Side-chain replacements in a minibinder against a Fido domain-containing protein

The target was a Fido domain-containing protein from Actinomycetota: MADIFGWLEKTSMHPLVASCIFHFEFEFCHPFSDGNGRTGRLWHTLLLSKWRPALAWLPIESTIRQRQAGYYEALAKSDAIGSSERFVEFMLDVIRNSILPFSKPANEKELTRARALDFFRERGDGSISRLAEHLGCSKRSAERIVAGLKEEGSLARRGSARSGIWIVHEN

The starting minibinder, which served as the first parent, was: MSEESGRERIIEEIYDVLNSYDPSELLHAMRKAIYEWIERIRERIERAIEEGEEDSEEYIQDVEIYDAYLEPVAYIRKNPPEVFN

This is the structural model for those sequences.
Amino acid sequence: MADIFGWLEKTSMHPLVASCIFHFEFEFCHPFSDGNGRTGRLWHTLLLSKWRPALAWLPIESTIRQRQAGYYEALAKSDAIGSSERFVEFMLDVIRNSILPFSKPANEKELTRARALDFFRERGDGSISRLAEHLGCSKRSAERIVAGLKEEGSLARRGSARSGIWIVHEN
Amino acid sequence: MSEESGRERIIEEIYDVLNSYDPSELLHAMRKAIYEWIERIRERIERAIEEGEEDSEEYIQDVEIYDAYLEPVAYIRKNPPEVFN
Repeated sequence: MADIFGWLEKTSMHPLVASCIFHFEFEFCHPFSDGNGRTGRLWHTLLLSKWRPALAWLPIESTIRQRQAGYYEALAKSDAIGSSERFVEFMLDVIRNSILPFSKPANEKELTRARALDFFRERGDGSISRLAEHLGCSKRSAERIVAGLKEEGSLARRGSARSGIWIVHEN
Repeated sequence: MSEESGRERIIEEIYDVLNSYDPSELLHAMRKAIYEWIERIRERIERAIEEGEEDSEEYIQDVEIYDAYLEPVAYIRKNPPEVFN
């Protein structure tokens, strides 16, 4: 038990993959006859919530209940071959299926991008804080939008951070 | 065969959702959706009881989902994850 927590702190694996491996190892070491794996799933949810607090509300239990035979099959196959790979694949799919309903539509993302570019096209001396007010979002969200626009080359900062001006590039 | 590209795509899809939100926005949206979904299931269960349809496959499935979901939600309410230190 302490070894797997220590491993989790030191691992360079992707956090989602590491959480699935932890879940497998927990179920392998601590099977519960009355829980049908509930304790391991609860710990998995807790680990995800420490990584991303919103994931405390991820409906993993509901998704697994609808696919319960597949859950136990993935555990058994992984145990039989001595590798957590099958279980990790199953659980990543469970996590994806549980979070997909919160996907934003592609056109909503494009409209937000266009509004951000229009803002700086009209206000080269504008700020990220003012962009956030314009979009009706947090400053952190506006920072992420600007970073993405800069990475794709649609937006650039000319000059210093304080006295610079935003330049919008047409693509 | 191993499908490393399939795993990477699933992870990318998960991150696309996560990165579309501020952390607090996603938490609120997911919590609201879960409570709304539970309420809809409860309403279906109550309607089935009123209509005498407690032996239907739909009722049995709804009750199993409702029961399975309540325990994790009750635990999280009593032991909320730390959001800030």

All structures and binding outcomes described here were predicted by computation, and none was measured.

Consider first L26A, which was predicted to worsen binding greatly. In the parent, Leu26 of binder helix 2 rested against the target's Ala54, whereas the mutant could not be placed reliably on the target. Alanine lacks most of leucine's hydrophobic surface and probably could not fill the same space.

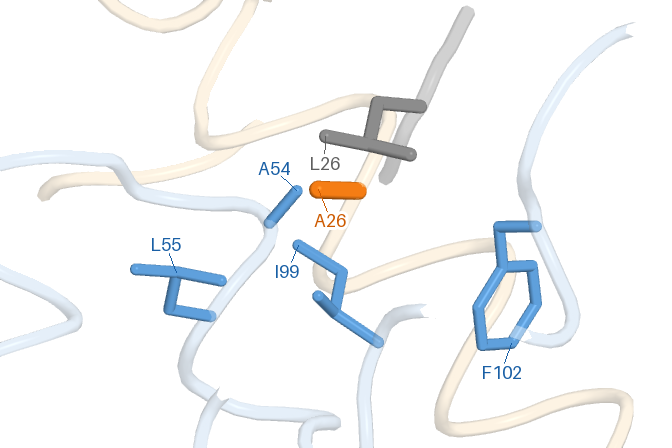
L26A, laid onto the parent's pose near target Ala54, Leu55, Ile99 and Phe102, with the old side chain gray, the new one orange and target residues blue. Dashes in these pictures mark polar contacts in a single prediction; the text follows the consensus of the predictions, so the two can differ.

With P23Y, the binder was predicted to bind the target less readily. Pro23, at the start of binder helix 2, had only grazed target Ala54 and Arg140, yet the mutant had no well-defined binding position. Such light contacts did not explain the loss, although proline often suits the first turn of a helix and may have helped shape it.

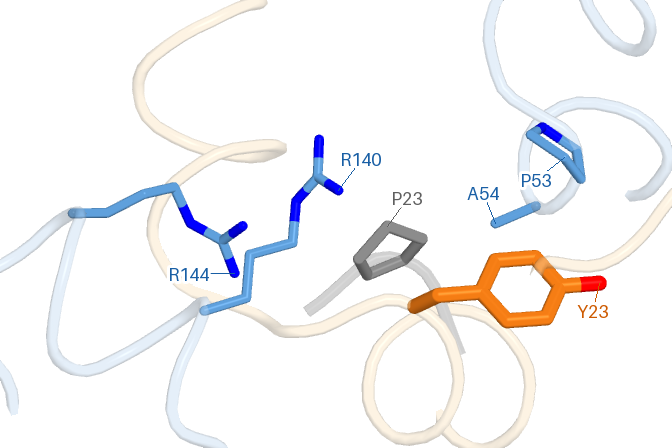
P23Y with target Pro53, Ala54, Arg140 and Arg144.

For the mutant combining I10D, A29L and M30V, binding was expected to be much weaker than the parent's. Binder Ile10, in helix 1, had lain against target Leu92 and Arg96. In helix 2, Ala29 had brushed target Phe102, while Met30 had nestled among target Ala54, Trp57, Leu58 and Phe102. No dependable complex emerged. Disrupted hydrophobic packing was a likely cause, but no single replacement could be blamed.

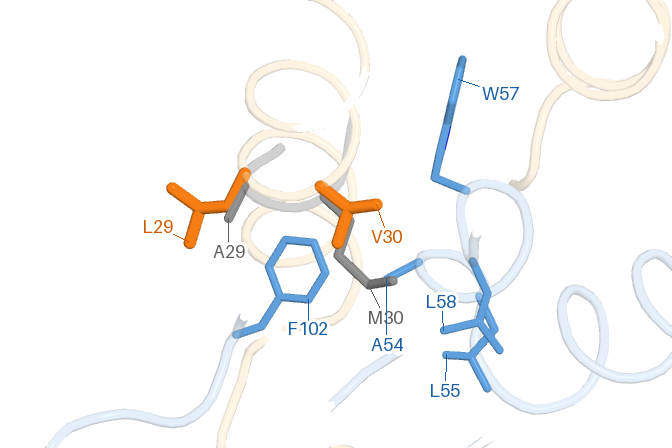
M30V and A29L, laid onto the parent's pose, with target Ala54, Leu55, Trp57, Leu58 and Phe102.

What I14M did was reduce predicted binding. Ile14 of binder helix 1 had fitted against target Leu16, Ile95 and Arg96, and with methionine the binder's placement became uncertain. Since both side chains are hydrophobic, the compact, branched shape of isoleucine seemed to matter.

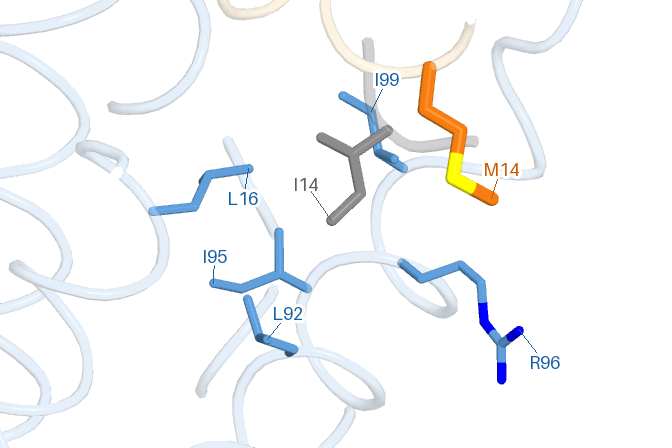
I14M, laid onto the parent's pose, with target Leu16, Leu92, Ile95, Arg96 and Ile99.

The pair M30V and Y35W was computed to worsen binding. Both helix 2 residues had touched target Trp57, with Met30 also reaching the surrounding hydrophobic patch. The mutant gave no trustworthy arrangement to inspect. Valine is shorter than methionine and less suited to a helix, but its effect could not be separated from that of the added tryptophan.

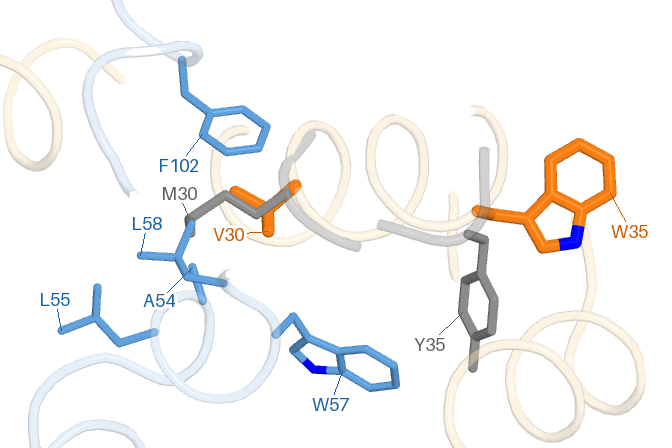
M30V and Y35W with target Ala54, Leu55, Trp57, Leu58 and Phe102.

Carrying L26V, the binder was predicted to bind far less readily. As with alanine, replacing the leucine that met target Ala54 left the complex poorly defined. Two smaller nonpolar residues had now fared badly, suggesting that binder position 26 needed leucine's reach.

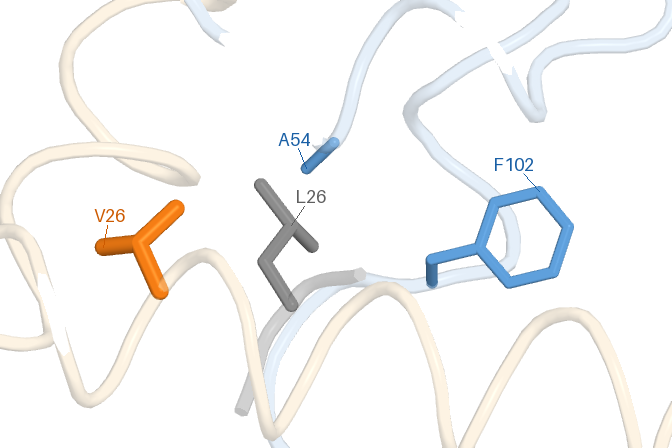
L26V with target Ala54 and Phe102.

For the I14W and E71A mutant, expected binding was much weaker than the parent's. Binder Glu71, in helix 3, had made no lasting contact with the target, whereas Ile14 had sat against target Leu16, Ile95 and Arg96. Crowding by the large tryptophan ring was thus the likelier cause, though there was no reliable model of the complex to confirm it.

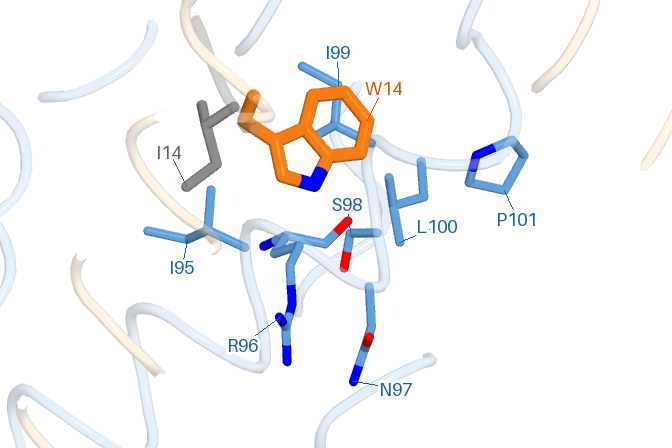
I14W, laid onto the parent's pose, with the target stretch from Ile95 to Pro101.

What P72R did was boost predicted binding greatly. Pro72 of binder helix 3 had lacked a steady partner on the target. Arginine lay against target Leu42 and Thr45, formed a hydrogen bond to the backbone of Leu58 and made a salt bridge with Glu61. Elsewhere, binder Trp37 gained a hydrogen bond to target Ser62, and binder Asp62 paired with target Arg65, although the binder's Arg44 also came near that positive charge.

Arginine's long stem and charged tip appeared well matched to a site that was partly nonpolar and partly acidic. Removing a proline from within the helix may also have helped. This mutant became the parent.

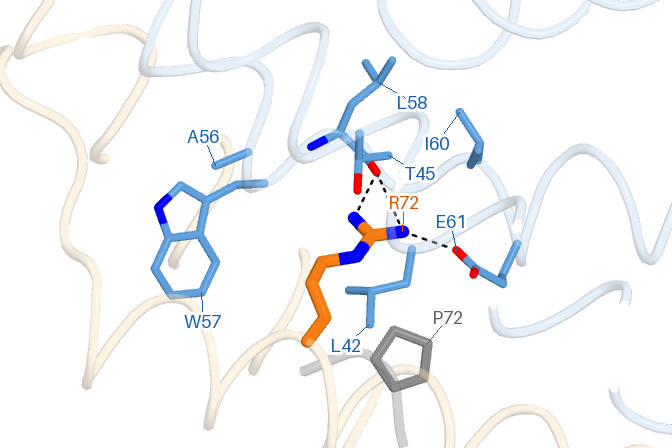
P72R with target Leu42, Thr45, Ala56, Trp57, Leu58, Ile60 and Glu61.

Consider I10N with R31N, which together were predicted to worsen binding. Binder Asn10 kept contact with target Arg96 and added a hydrogen bond to it, but gave up isoleucine's packing on target Leu92. In helix 2, Asn31 still touched target Trp57 as arginine had, while binder Leu27 and Tyr35 lost that ring. The new contacts apparently did not repay the lost packing.

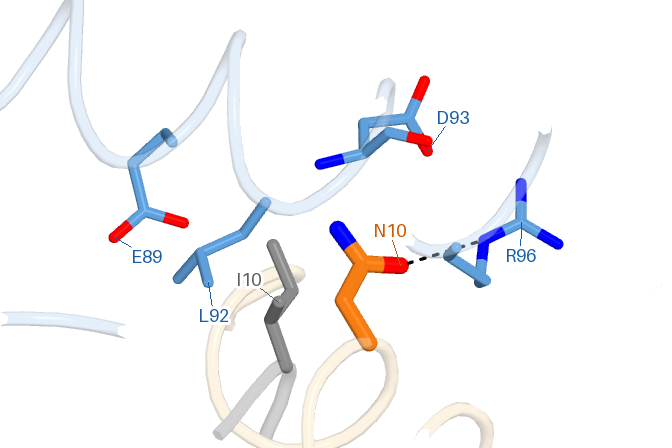
I10N with target Glu89, Leu92, Asp93 and Arg96.

With W37D and P80R, the binder was predicted to bind more readily. In helix 2, Asp37 kept the hydrogen bond to target Ser62 without tryptophan's packing. In the loop after helix 3, Arg80 formed a hydrogen bond to target Ser49, where proline had made no stable contact. Binder Arg72 also bonded to the backbone of target Ala56, and binder Val83 engaged target Ala56 and Trp57. The binder's tail may have settled more closely, but neither replacement was tested alone. Both passed into the new parent.

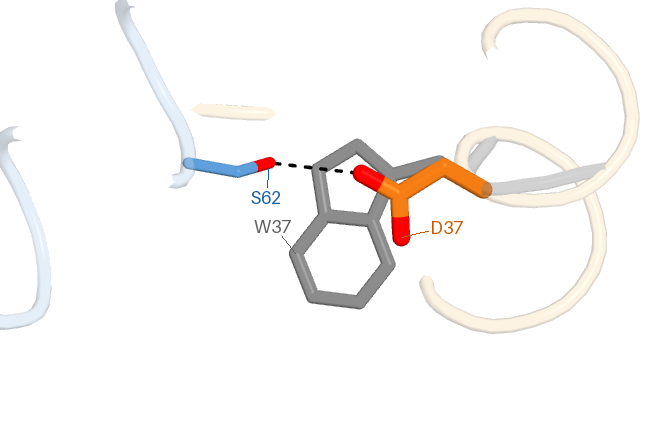
W37D with target Ser62, the old binder laid onto the new pose.

For the mutant bearing Y21R, M30Y and Y75F, binding was expected to be weaker than the parent's. Tyr21, in the binder's first loop, had leaned on target Phe102 and Lys104 and bonded to the Phe102 backbone, whereas arginine scarcely reached Phe102. Binder Tyr30 kept most of methionine's neighbors but lost target Leu55. In helix 3, Phe75 added target Leu42 and Trp43 to the existing contact with Leu46. Binder Val17 and Leu26 also parted from target Phe102, so loosening around that ring may have outweighed the gains.

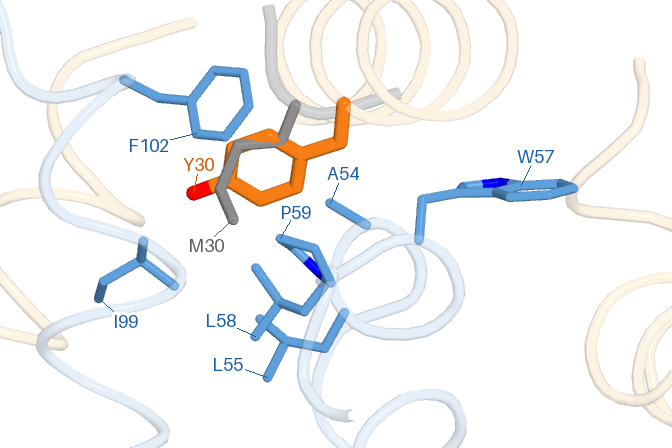
M30Y with target Ala54, Leu55, Trp57, Leu58, Pro59, Ile99 and Phe102.

The effect of M30W alone was to reduce predicted binding. Tryptophan newly reached target Pro59 and Ile99, with a hydrogen bond to the Ile99 backbone, but lost methionine's contact with Phe102. Binder Val17 came away from target Ser103, and binder Ser20 from target Lys104. The rigid ring probably won its own contacts at the expense of those at the end of helix 1.

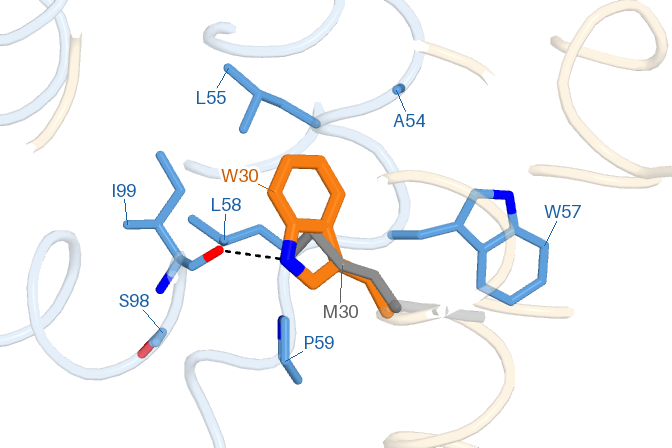
M30W with target Ala54, Leu55, Trp57, Leu58, Pro59, Ser98 and Ile99, the old binder laid onto the new pose.

Taken together, P23I and I34R were computed to worsen binding. Binder position 23 made no persistent contact before or after. Further along helix 2, Ile34 had covered target Trp57 and Pro59. Arginine kept Pro59 but exchanged Trp57 for a salt bridge with target Glu61 and a hydrogen bond to Ser62. Meanwhile binder Asp37 lost its bond to that serine, and binder Leu27 lost target Trp57. The arginine may have competed for polar partners that were already served.

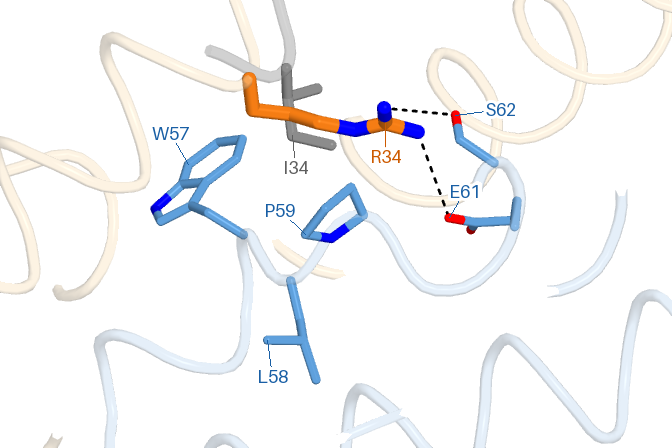
I34R with target Trp57, Leu58, Pro59, Glu61 and Ser62.

With D67S, the binder was predicted to bind about as before. Aspartate and serine at this helix 3 position each only skimmed target Arg38, which probably explained the tolerance. A hydrogen bond appeared between binder Gln61 and target Gln68 without evident benefit, and the parent was retained.

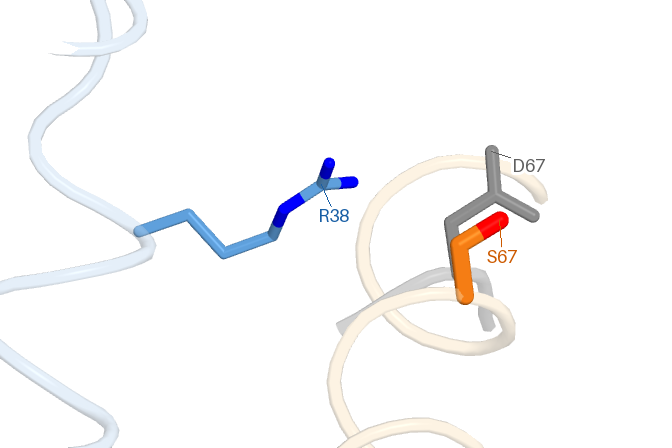
D67S with target Arg38.

For the M30H, Q61G and D62K mutant, expected binding was weaker than the parent's. Binder His30 shifted toward target Pro59, Ile99 and Pro101, leaving Ala54, Leu55 and Phe102. In helix 3, Gln61 had formed a hydrogen bond and Asp62 a salt bridge with target Arg65, but neither glycine nor lysine held on to the target. Poorer packing, a more flexible helix and charge repulsion could each have contributed.

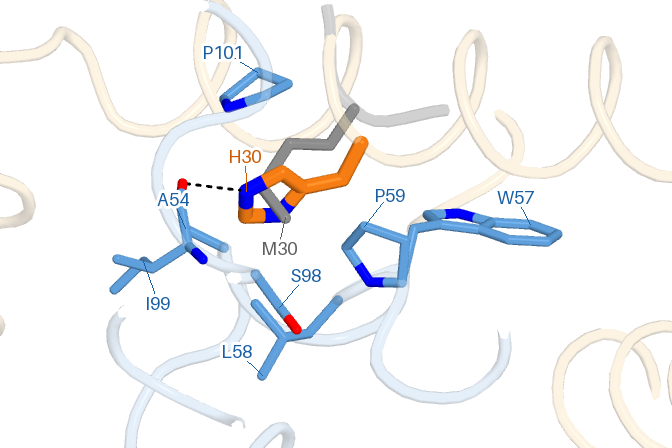
M30H with target Ala54, Trp57, Leu58, Pro59, Ser98, Ile99 and Pro101.

What G6R, Y15I and I76L did together was boost predicted binding. In helix 1, where Gly6 had had no regular partner, arginine formed salt bridges with target Glu89 and Asp93, despite lying near target Arg96. Binder Ile15 largely gave up tyrosine's packing on target His14 and Trp51, and lost the hydrogen bond to His14. In helix 3, Leu76 kept target Ala56 and Trp57 and added Leu46. Binder Leu18 and Asn19 also picked up target Arg52. Charge pairing and broader packing were plausible sources of the gain, though the credit could not be divided. All three replacements were carried forward.

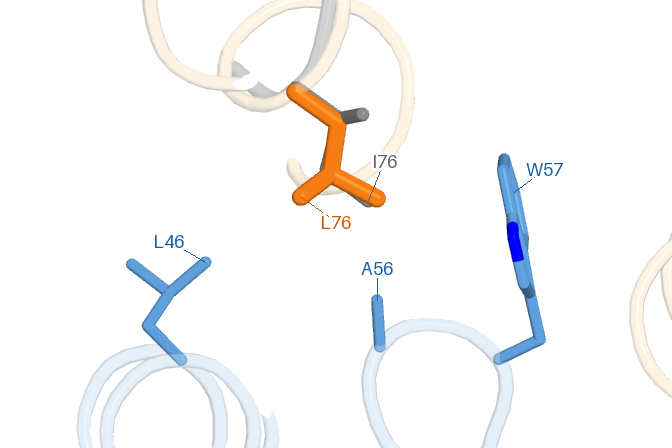
I76L with target Leu46, Ala56 and Trp57.

Consider I15H, Q61N and D62W, which were predicted to leave binding about the same. Binder His15 restored the packing on target His14 and Trp51 and the hydrogen bond to His14. Binder Asn61 still bonded to target Gln68, but it and Trp62 merely rested against target Arg65, without the former hydrogen bond and salt bridge. Gains and losses may have cancelled, or these positions may have mattered little. The parent was kept.

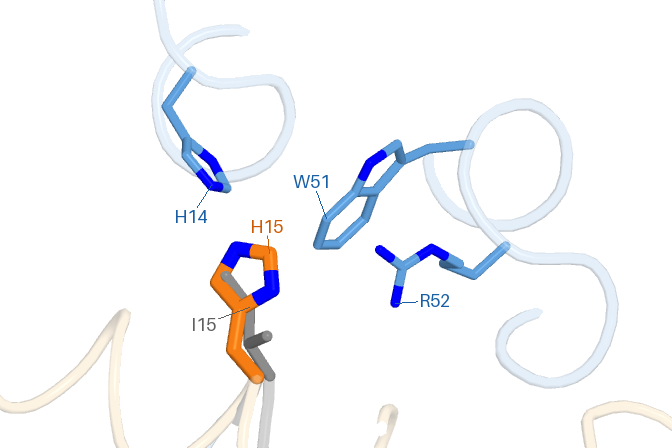
I15H with target His14, Trp51 and Arg52.

The best design overall therefore carried G6R, Y15I, W37D, P72R, I76L and P80R, and was predicted to bind far better than the start. Its sequence was: MSEESRRERIIEEIIDVLNSYDPSELLHAMRKAIYEDIERIRERIERAIEEGEEDSEEYIQDVEIYDAYLERVAYLRKNRPEVFN

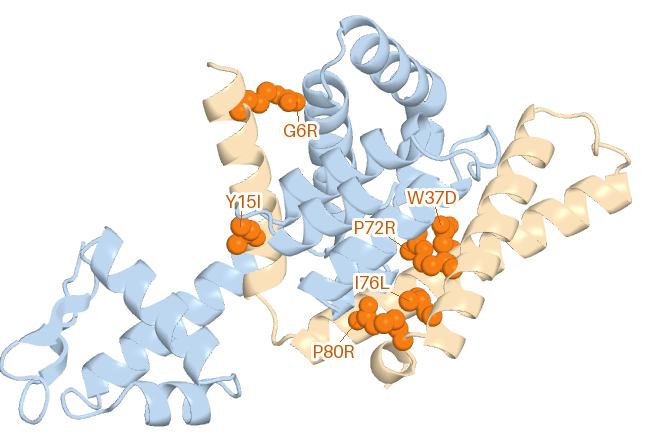
The whole final complex, with the target pale blue, the binder pale orange and the side chains that differ from the start as orange spheres.

The predictions favored a binder with closely fitted hydrophobic side chains at the center of the interface. In helix 1, Ile10 and Ile14 covered the target surface around Leu16, Leu92, Ile95 and Arg96. In helix 2, Leu26, Met30 and Ile34 met the patch formed by target Ala54, Trp57, Leu58, Pro59 and Phe102, with binder Tyr21 alongside. The clearest single gain came from arginine at binder position 72, which in the final design lay on target Leu42 and Thr45 and bonded to the backbone of Ala56 and Leu58, although its earlier salt bridge did not persist. Binder Arg6 facing target Glu89 and Asp93, Asp37 and Arg80 facing target serines, and Leu76 beside target Leu46 were favored only as parts of combinations. Binder positions 15 and 67 appeared more tolerant.

The predictions disfavored shortening binder Leu26, exchanging Ile14 for methionine, and putting tyrosine at position 23 or tryptophan at position 30. Combined mutants also argued, less directly, against other replacements of Ile14 and Met30, loss of Tyr21, and polar residues at positions 10 and 34. New hydrogen bonds and salt bridges tended to accompany better predicted binding only when the packing around the target's Trp57 and Phe102 was preserved.